Changing an antibody Fv against a phage terminal repeat-encoded protein, one design at a time

The target is the terminal repeat-encoded protein from unclassified Caudoviricetes, and its sequence, possibly one domain of the whole, is: MNLIFERDDWSVDHEIIIKFKDGNFDWIDPLVSVHEDDGKLVVENERGHTYDYMLDDIEKYRIRVYSSEDIYDVEG
The starting binder is an antibody Fv with heavy chain H: and light chain L:, each numbered straight along its own sequence: VH: QVQLVQSGAEVKKPGSSVKVSCKASGGTFSDMELSWVRQAPGQGLEWMGGIIIEFDVKNYAQKFQGRVTITADESTSTAYMELSSLRSEDTAVYYCARDTPYTRLALDIWGQGTMVTVSS VL: DIQMTQSPSTLSASVGDRVTITCRASRDISKRLAWYQQKPGKAPKLLIYLASSLQSGVPSRFSGSGSGTEFTLTISSLQPDDFATYYCQQFLGFGDSTFGGGTKVEIK

Co-folded model of the target and the binder:
Amino acid sequence: MNLIFERDDWSVDHEIIIKFKDGNFDWIDPLVSVHEDDGKLVVENERGHTYDYMLDDIEKYRIRVYSSEDIYDVEG
Amino acid sequence: QVQLVQSGAEVKKPGSSVKVSCKASGGTFSDMELSWVRQAPGQGLEWMGGIIIEFDVKNYAQKFQGRVTITADESTSTAYMELSSLRSEDTAVYYCARDTPYTRLALDIWGQGTMVTVSS
Amino acid sequence: DIQMTQSPSTLSASVGDRVTITCRASRDISKRLAWYQQKPGKAPKLLIYLASSLQSGVPSRFSGSGSGTEFTLTISSLQPDDFATYYCQQFLGFGDSTFGGGTKVEIK
């Protein structure tokens, strides 16, 4: 397992957008965690839902923060 | 600094389509996320849809799903909104606006607006 | 689909008054709310983002507050330039956005 994102400031929300190689996309928020495990990208939202995506199907993804102070992206 | 310049006013007949352009200057077009917002005369603002240009990802308000198409041409730094099957109720000013970089939580730069009049 | 209820629809005030405008979301939107000012014949202008963050170049008499479902825009001392229509907008990220119905602030 390779941790990509883990929420540590619960006053700030995050989202992920995932673009697939076939042209489709998915969008998940509010994020709790994102990690890689066994060839998959594993995404968990605030409601405890877990989404598994095959890394081989992903063209790119981006994690954004909702904050008035600073904003950054994490991309794969 | 970023500017959004829209195409000129149009008069259309019911049942036709309109395609409004939004040319961006200043900044990197592929990094932009744009929304289209309309305002009928004397009425409030209504979000129609948006595009994440880098991802070529579009989404539309339910009210316009099936009638609106949003596209972008990176070679000309221009986004487009096309609304089909026009009705008199579609008479409005149509705006393109940039979502704030890195947040998608506000529209910080607006085009000047394009008046579209639908009349028989 | 999130409903944004903005009140009042019209507000009469004098220069120097403290003005408060309210938006209520039909469900929890956290702090994902922006406020705009619009004058006749002009595009909207962003005032506040993330419920309470002041956009660059906006006078400090404007402030925003709230989280969850209840949000306010406050003008601490109304100036002649502030007579306009104000809109809130929820922005749950890409693909879901709604404006409130607007509040027209008129001279008393």
């Amino acid at each position: 397992m390779n941790l990509i994102f883990e929420r540590d400031d619960w006053s700030v929300d995050h989202e992920i957008i995932i673009k697939f190689k076939d042209g489709n996309f998915d969008w998940i928020d509010p994020l709790v965690s994102v990690h890689e495990d066994d060839g998959k990208l594993v995404v968990e939202n605030e409601r405890g839902h877990t989404y598994d995506y095959m890394l081989d199907d992903i063209e790119k993804y981006r994690i954004r923060v909702y904050s008035s102070e600073d904003i950054y992206d994490v991309e794969g | 600094q970023v500017q959004l310049v829209q195409s000129g006013a149009e008069v259309k007949k019911p049942g036709s389509s309109v395609k409004v352009s939004c040319k961006a200057s200043g900044g990197t077009f592929s990094d932009m996320e744009l929304s289209w917002v309309r305002q009928a005369p004397g009425q409030g603002l209504e979000w129609m849809g948006g595009i994440i240009i880098e991802f070529d990802v579009k989404n539309y308000a339910q009210k316009f799903q099936g009638r609106v198409t949003i596209t972008a041409d990176e070679s000309t730094s221009t986004a487009y909104m096309e609304l089909s099957s026009l009705r008199s109720e579609d008479t409005a000013v149509y705006y393109c606006a940039r979502d704030t970089p890195y947040t998608r939580l506000a529209l910080d730069i607006w085009g000047q607006g394009t008046m579209v009049t639908v009349s028989s | 689909d999130i409903q944004m209820t903005q009140s009042p629809s019209t507000l009469s005030a004098s220069v120097g008054d403290r003005v408060t405008i309210t938006c209520r979301a039909s469900r929890d939107i956290s702090k994902r709310l922006a406020w705009y000012q619009q004058k006749p014949g002009k595009a909207p202008k962003l005032l506040i983002y993330l419920a309470s963050s002041l956009q660059s170049g906006v006078p400090s008499r404007f402030s925003g507050s709230g989280s969850g479902t209840e949000f306010t825009l406050t003008i601490s001392s109304l100036q002649p330039d502030d007579f306009a229509t104000y809109y809130c907008q929820q922005f749950l990220g890409f693909g879901d956005s709604t404006f409130g119905g607007g509040t027209k602030v008129e001279i008393k």
The structures and the changes in binding described here are all computed; none has been measured.

The first design makes three changes: H: phenylalanine 55 to leucine, H: threonine 103 to serine and H: arginine 104 to proline. H:Phe55, in the second heavy-chain loop, lies against the target's Ile17, Lys19, Lys60, Tyr61 and Arg62, and its backbone hydrogen-bonds to Lys19. In the third loop, H:Thr103 only grazes the target, while H:Arg104 forms a salt bridge with Glu15 but sits near the like-charged Arg62 and Arg64. Seemingly, this variant's predicted affinity is about the same as that of the starting binder, which stays the baseline. H:Leu55 keeps the backbone bond but loses contact with Lys19 and Tyr61, and H:Pro104 rests on Arg64 and Tyr66. Losing one salt bridge while shedding a like-charge clash may roughly cancel out.

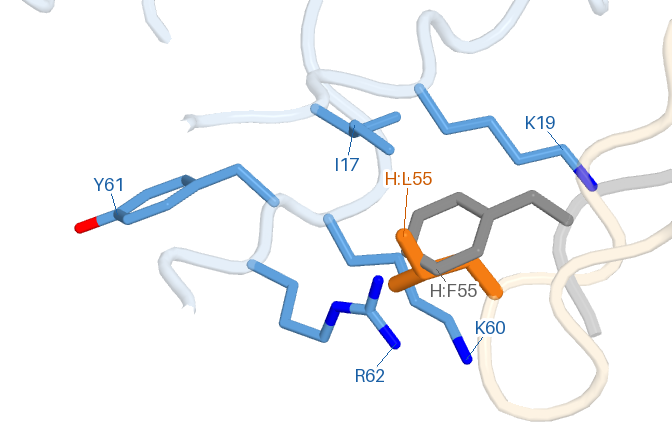
H: phenylalanine 55 to leucine, with the old side chain in gray, the new one in orange and the target's Ile17, Lys19, Lys60, Tyr61 and Arg62 in blue. Only one of the repeated predictions is pictured each time, with dashes for its possible hydrogen bonds; the description keeps to bonds found in a majority of the models.

The next design pairs H: phenylalanine 55 to leucine with H: lysine 58 to alanine. H:Phe55 has the contacts just described; H:Lys58, near the end of the same loop, just grazes the target's Phe25. So here's the deal with this variant: it is predicted to bind the target about as well as before, and the baseline stays put. H:Leu55 again covers Ile17, Lys60 and Arg62 and keeps its backbone bond to Lys19, while H:Ala58 touches Phe25 as lightly as lysine did. The smaller leucine probably still fills enough of this greasy patch to serve.

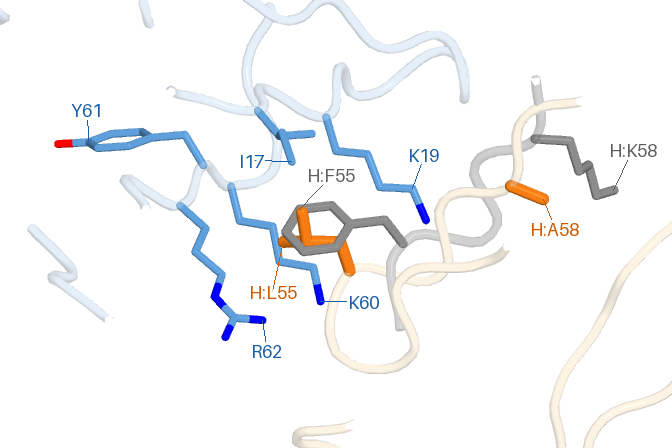
H: phenylalanine 55 to leucine and H: lysine 58 to alanine, shown with the target's Ile17, Lys19, Lys60, Tyr61 and Arg62.

Now H: lysine 58 to alanine comes with L: phenylalanine 91 to glutamine, in the third light-chain loop. H:Lys58 grazes Phe25, and L:Phe91 has no lasting contact with the target. This entry is a predicted improvement on the running best, and both changes carry forward. Neither new side chain gains a firm contact of its own, although H:Val57 now reaches Lys19 and H:Asn59 reaches Phe25. The contacts don't show which change matters, or why.

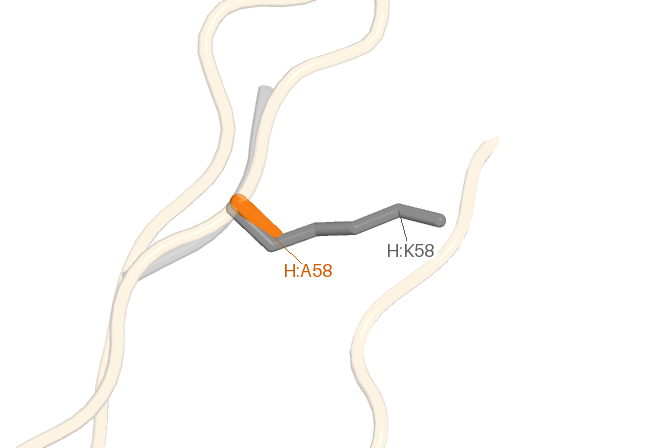
H: lysine 58 to alanine, where no target residue is close enough to be drawn.

The following design changes two neighbors in the third heavy-chain loop: H: arginine 104 to proline and H: leucine 105 to glycine. In the baseline, H:Arg104 holds a salt bridge with the target's Glu15, and H:Leu105 lies on Tyr66. Here's what the pair does to this binder: it raises the predicted affinity, and the design becomes the baseline. H:Pro104 takes over the contact with Tyr66, and H:Gly105 touches nothing steadily. Proline's nonpolar ring probably suits the aromatic Tyr66, but the two changes can't be separated.

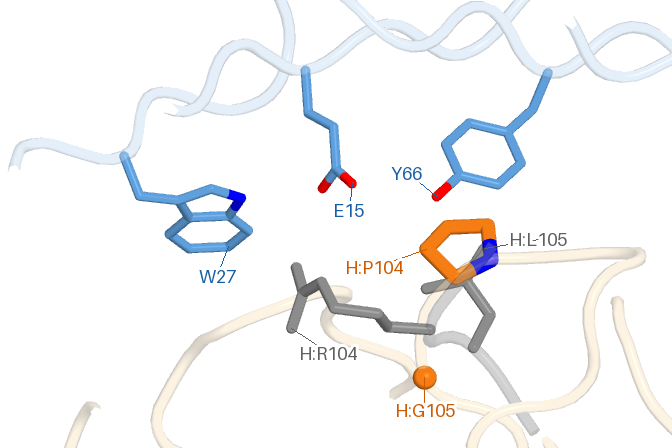
H: arginine 104 to proline and H: leucine 105 to glycine, near the target's Glu15, Trp27 and Tyr66.

Three changes come next: H: alanine 58 back to lysine, H: asparagine 59 to arginine and L: phenylalanine 94 to arginine. H:Ala58 grazes Phe25 and H:Asn59 lies on it, while L:Phe94, in the third light-chain loop, covers Ile17, Phe25 and Trp27. Our calculations indicate that this combination disfavors complex formation, so the baseline is unchanged. The binder shifts its pose. L:Arg94 gains a salt bridge with Asp26 and a hydrogen bond to the backbone of Trp27, but of the three residues phenylalanine covered it keeps only Trp27; H:Arg59 rests on Phe25 and Trp27. A charged side chain is likely a poor substitute for an aromatic one on this nonpolar surface.

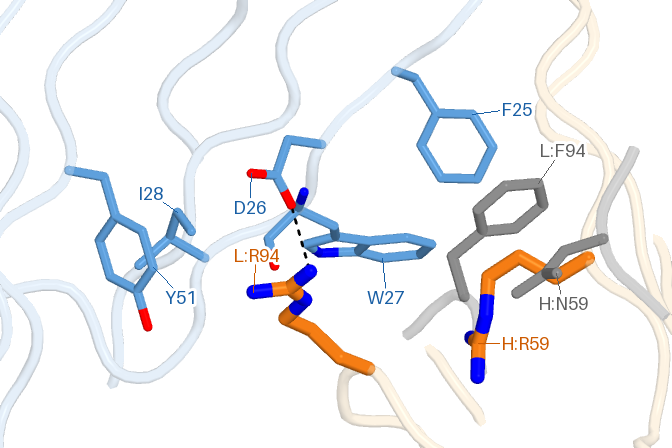
L: phenylalanine 94 to arginine and H: asparagine 59 to arginine, with the old binder laid onto the new pose and the target's Phe25, Asp26, Trp27, Ile28 and Tyr51 drawn.

In the next design, H: phenylalanine 55 to leucine returns, joined by H: threonine 103 to alanine. H:Phe55 still covers its five target residues, and H:Thr103 brushes Tyr66 and Ile71. For binding to the target, the pair is predicted to be detrimental, and the baseline holds. H:Leu55 keeps Ile17, Lys60 and the backbone bond to Lys19, but H:Ala103 has no steady contact. New contacts appear elsewhere, including L:Leu50 on Tyr66 and Ser67, so the contacts don't clearly account for the loss.

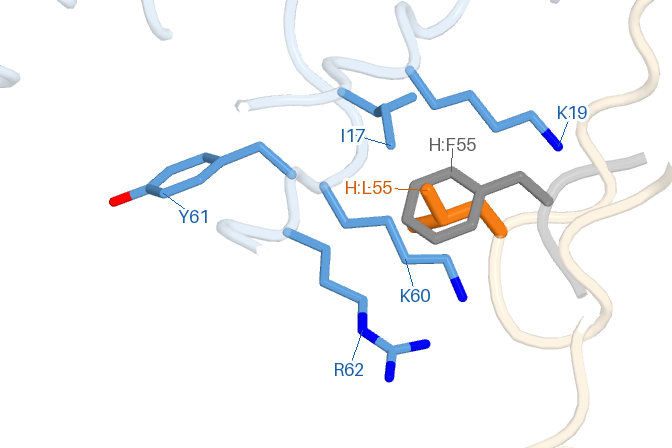
H: phenylalanine 55 to leucine, with the target's Ile17, Lys19, Lys60, Tyr61 and Arg62.

The same leucine at H:55 is now combined with L: phenylalanine 94 to isoleucine. Both old residues are aromatic and both touch Ile17; H:Phe55 reaches on toward Lys60 and Arg62, and L:Phe94 toward Phe25 and Trp27. Seemingly, the variant's affinity is far lower than the baseline's, as predicted, and the baseline stays. The model finds no reliable way to dock this variant, so no new contacts can be read from it. Trimming two aromatic side chains at once may leave too little nonpolar contact.

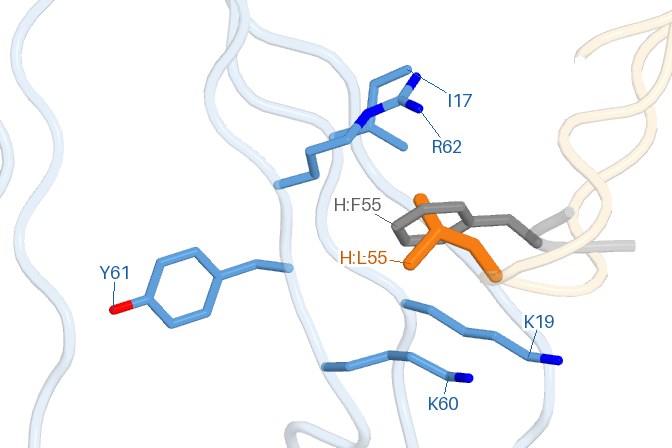
H: phenylalanine 55 to leucine, with the target's Ile17, Lys19, Lys60, Tyr61 and Arg62.

Next come H: aspartate 56 to asparagine and L: phenylalanine 94 to leucine. H:Asp56 makes only light contact with the target's Lys19, while L:Phe94 covers Ile17, Phe25 and Trp27. So here's the deal with this variant: it is predicted to bind the target worse, and the baseline remains. H:Asn56 touches Lys19 just as lightly, but L:Leu94 keeps only Phe25. The smaller side chain probably gives up useful nonpolar contact, though the loss of negative charge near Lys19 could also contribute.

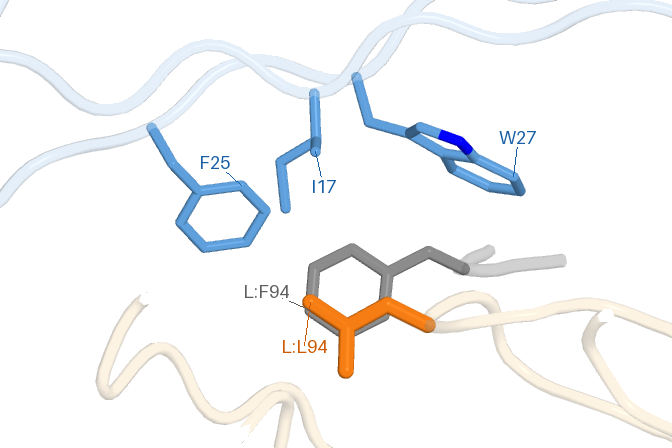
L: phenylalanine 94 to leucine, with the target's Ile17, Phe25 and Trp27.

The following design places two tryptophans side by side, H: glutamate 54 to tryptophan and H: phenylalanine 55 to tryptophan, and adds H: proline 101 to leucine. H:Glu54 pairs with the target's Arg62, and its backbone bonds to Lys60, though it sits near the like-charged Glu75. H:Phe55 has its usual contacts, and H:Pro101 grazes Ile71. This entry is, by prediction, a large regression from the running best, which stays in place. The calculations give no dependable pose, so the new contacts are unknown. Two bulky side chains and a lost negative charge are plausible causes.

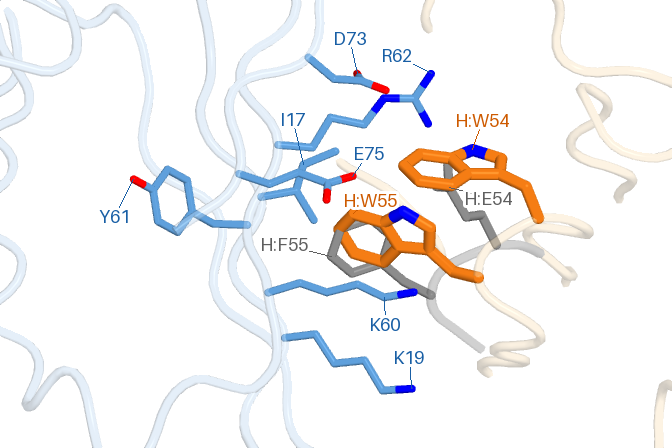
H: phenylalanine 55 to tryptophan and H: glutamate 54 to tryptophan, with the target's Ile17, Lys19, Lys60, Tyr61, Arg62, Asp73 and Glu75.

Two neighbors in the third light-chain loop change next: L: glycine 93 to leucine and L: phenylalanine 94 to isoleucine. L:Gly93 lightly touches Glu15, Trp27 and Asp29, and L:Phe94 covers Ile17, Phe25 and Trp27. Here's what the pair does to this binder: it lowers the predicted affinity, leaving the baseline as it was. L:Leu93 gains contact with Trp27 and Asp29, but L:Ile94 retains only Trp27. The new leucine apparently doesn't make up for the lost aromatic coverage.

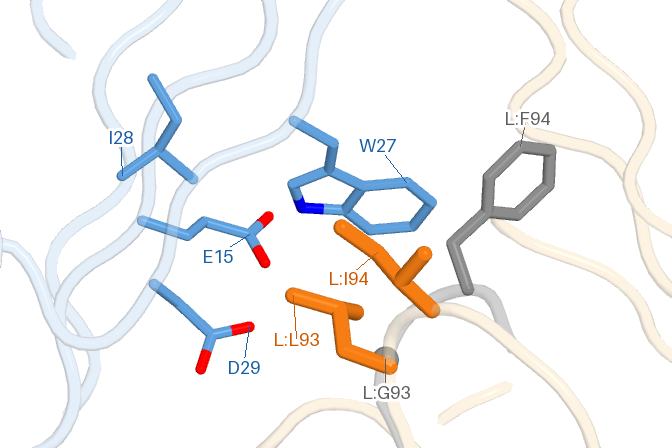
L: phenylalanine 94 to isoleucine and L: glycine 93 to leucine, with the old binder laid onto the new pose and the target's Glu15, Trp27, Ile28 and Asp29 drawn.

Attention returns to the heavy chain, with H: phenylalanine 55 to isoleucine and H: threonine 103 to tyrosine. H:Phe55 covers its five target residues, and H:Thr103 brushes Tyr66 and Ile71. Our calculations indicate that the combination disfavors complex formation, and the baseline stands. H:Ile55 keeps Ile17, Lys60, Arg62 and the backbone bond to Lys19, and H:Tyr103 now lies on Tyr66. With contacts gained as well as lost, they don't explain the result.

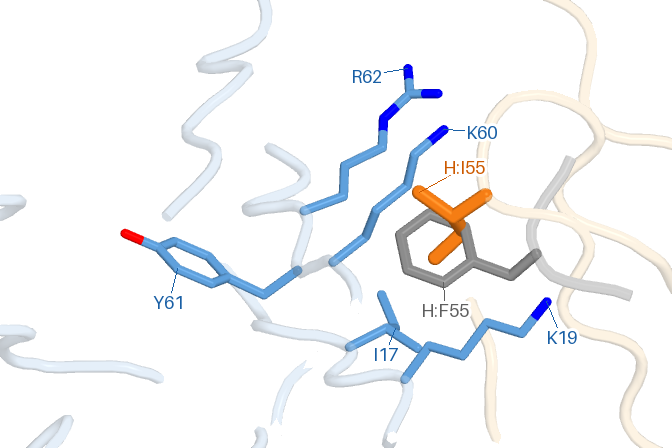
H: phenylalanine 55 to isoleucine, with the target's Ile17, Lys19, Lys60, Tyr61 and Arg62.

Three loop residues change together in the next design: H: tyrosine 102 to serine, H: proline 104 to tyrosine and L: glycine 93 to asparagine. H:Tyr102 grazes Tyr66 and Ile71, H:Pro104 rests on Tyr66, and L:Gly93 lightly touches Glu15, Trp27 and Asp29. For binding to the target, this set is predicted to be detrimental, and none of it is kept. H:Tyr104 still covers Tyr66 and adds a hydrogen bond to the backbone of Ser67, and L:Asn93 lies on Trp27, but L:Phe94 loses Ile17. That loss may matter, though the gains leave the result only partly explained.

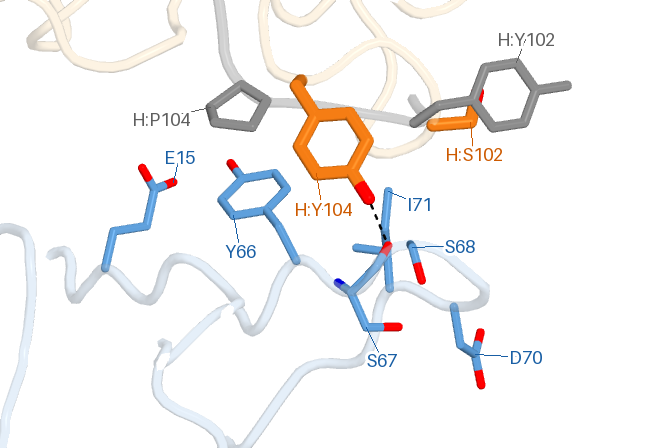
H: proline 104 to tyrosine and H: tyrosine 102 to serine, with the target's Glu15, Tyr66, Ser67, Ser68, Asp70 and Ile71.

Next, H: valine 57 to tryptophan is paired with H: threonine 103 to tyrosine. H:Val57, in the second loop, nestles against the target's Ile17, Lys19 and Phe25; H:Thr103 makes only light contact. Seemingly, the predicted affinity is far lower than that of the baseline, which is retained. No trustworthy pose emerges, so the new contacts can't be described. Tryptophan is much larger than valine and may simply not fit there.

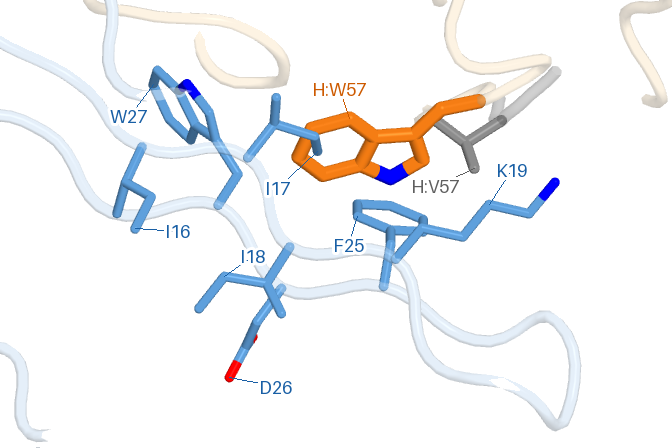
H: valine 57 to tryptophan, laid onto the earlier design's pose, with the target's Ile16, Ile17, Ile18, Lys19, Phe25, Asp26 and Trp27.

The next set is H: glutamate 54 to arginine, H: asparagine 59 to glycine and L: leucine 50 to phenylalanine. H:Glu54 pairs with Arg62 and bonds to Lys60 through its backbone, H:Asn59 lies on Phe25, and L:Leu50 brushes Asp13. So here's the deal with this variant: it is predicted to bind worse, and the baseline continues. H:Arg54 keeps only the backbone bond, H:Gly59 loses its contact, and L:Phe50 just grazes Ser68 and Asp70. Putting positive charge beside the target's Lys60 and Arg62 is a likely handicap.

Now H: glutamate 33 to aspartate, H: phenylalanine 55 to leucine and L: phenylalanine 94 to methionine are tried together. H:Glu33, in the first heavy-chain loop, pairs with Arg62 and Arg64 but lies near the like-charged Glu15. H:Phe55 and L:Phe94 have their familiar contacts. This entry is a predicted improvement on the running best, and all three changes carry forward. H:Asp33 keeps both salt bridges without crowding Glu15, H:Leu55 keeps Ile17, Lys60 and the backbone bond, and L:Met94 still covers Ile17, Phe25 and Trp27. Methionine's long nonpolar side chain probably preserves coverage that leucine and isoleucine lose, though no single change can claim the gain.

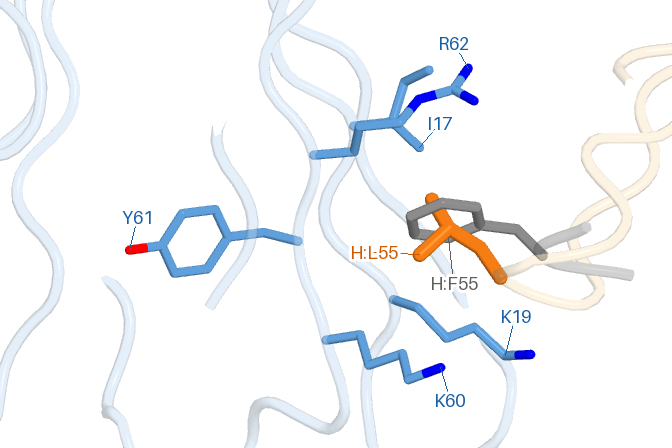
H: phenylalanine 55 to leucine, with the target's Ile17, Lys19, Lys60, Tyr61 and Arg62.

From this baseline, the next design makes H: glutamate 54 to aspartate, H: threonine 103 to alanine and L: glycine 95 to asparagine. H:Glu54 now bonds to Lys60 through its backbone and sits near the like-charged Asp73 and Glu75. H:Thr103 lightly touches several residues around Tyr66, and L:Gly95 grazes Trp27. Here's what the set does to this binder: it lowers the predicted affinity by a large margin, and the baseline stays. H:Asp54 keeps the backbone bond, H:Ala103 loses its light contacts, and L:Asn95 rests on Trp27. Contacts lost elsewhere, such as L:Tyr49 on Ser68, hardly explain so large a drop.

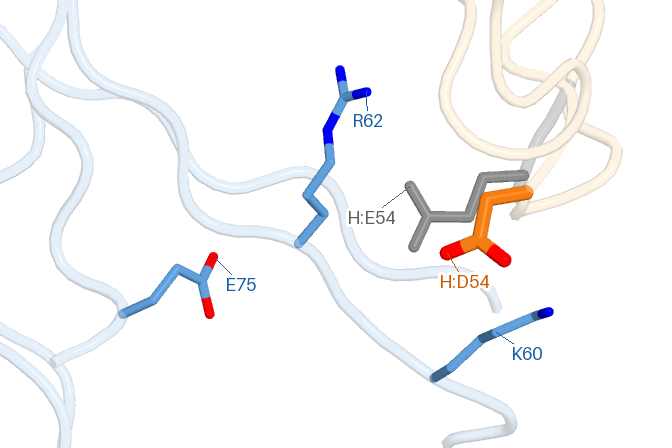
H: glutamate 54 to aspartate, with the target's Lys60, Arg62 and Glu75.

Three conservative changes follow: H: isoleucine 52 to valine, H: aspartate 99 to glutamate and L: serine 97 to asparagine. H:Ile52 lies on Ile17 and Arg62, H:Asp99 forms a salt bridge with Arg64, and L:Ser97 has no steady contact. Our calculations indicate that the set favors complex formation, and it becomes the baseline. H:Val52 touches the same two residues more lightly, H:Glu99 keeps the bridge to Arg64, and L:Asn97 remains clear of the target. Retaining the acid opposite Arg64 makes sense, but the contacts don't identify the source of the gain.

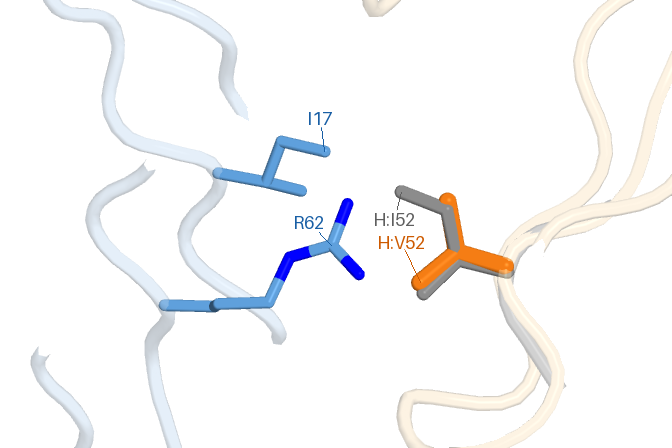
H: isoleucine 52 to valine, with the target's Ile17 and Arg62.

The next design makes H: methionine 32 to leucine and H: threonine 100 to histidine. H:Met32 has no steady contact with the target, and H:Thr100 bonds to Arg64 through its backbone. For binding to the target, the pair is predicted to be beneficial, and both changes are kept. Neither new residue touches the target steadily, but H:Glu54 regains its salt bridge with Arg62, H:Val57 reaches Ile17 and H:Thr103 lies on Tyr66. Some light-chain contacts disappear, so any benefit is probably indirect.

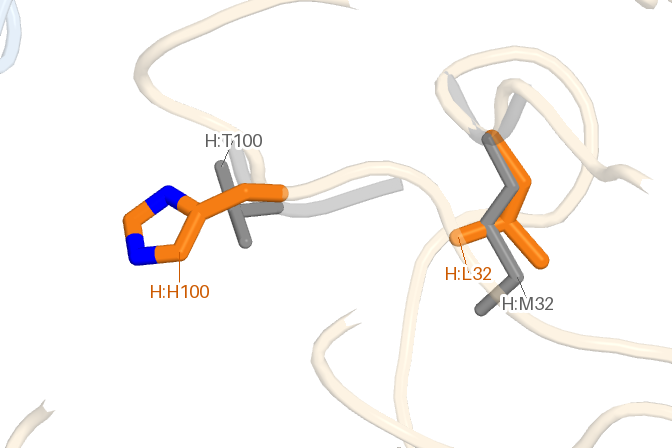
H: threonine 100 to histidine and H: methionine 32 to leucine, where no target residue is close enough to be drawn.

This last design is the best overall, with a predicted affinity far higher than that of the starting binder and a confidently modelled interface. Its sequence is: VH: QVQLVQSGAEVKKPGSSVKVSCKASGGTFSDLDLSWVRQAPGQGLEWMGGIVIELDVANYAQKFQGRVTITADESTSTAYMELSSLRSEDTAVYYCAREHPYTPGALDIWGQGTMVTVSS VL: DIQMTQSPSTLSASVGDRVTITCRASRDISKRLAWYQQKPGKAPKLLIYLASSLQSGVPSRFSGSGSGTEFTLTISSLQPDDFATYYCQQQLGMGDNTFGGGTKVEIK

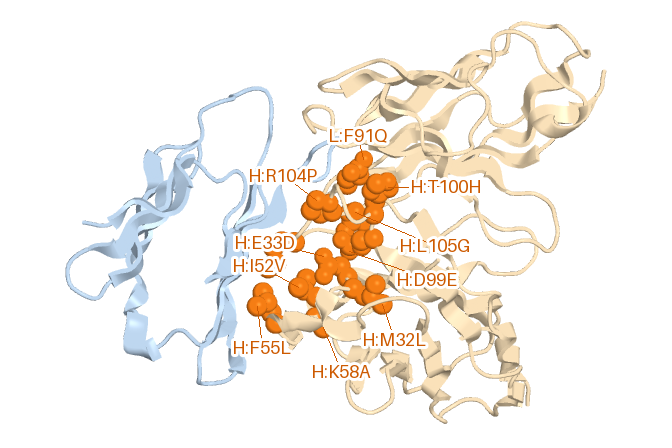
The whole final complex, with the target in pale blue, the binder in pale orange and the side chains that differ from the start as orange spheres.

What the predictions favor on this target is acid opposite its arginines and well-fitted nonpolar contact beside them. H:33 and H:99 carry short acids that pair with Arg62 and Arg64; aspartate and glutamate both appear there in improving designs. H:54 is best left as glutamate: tryptophan, arginine and aspartate all appear only in losing combinations, so negative charge alone may not be enough.

The nonpolar patch around Ile17, Phe25 and Trp27 wants coverage from H:57 and L:94. Valine serves at H:57, while tryptophan there coincides with a collapse in predicted binding. At L:94, phenylalanine and methionine reach all three residues in at least some designs; arginine, leucine and isoleucine cover less wherever a pose can be read, and always come with losses. H:55 accepts phenylalanine or leucine, but leucine's fortunes depend on its partners, and isoleucine and tryptophan appear only in weaker designs.

Around Tyr66, proline at H:104 and threonine at H:103 look suitable. Alanine and tyrosine at H:103 each appear twice, always in losing sets, while serine was neutral in its one combination. On the light chain, L:Arg32 pairs with Asp13 and Asp29, and L:Tyr49 and L:Leu50 cover the stretch from Tyr66 to Ser68; they are sensible to keep, though only L:50 was varied. Glycine at L:93 also seems better left alone.

The main things to avoid are positive charge facing Lys60, Arg62 and Arg64, and oversized side chains in the second heavy-chain loop. Since nearly every design combines changes, these lessons are leads to test one at a time, not settled rules.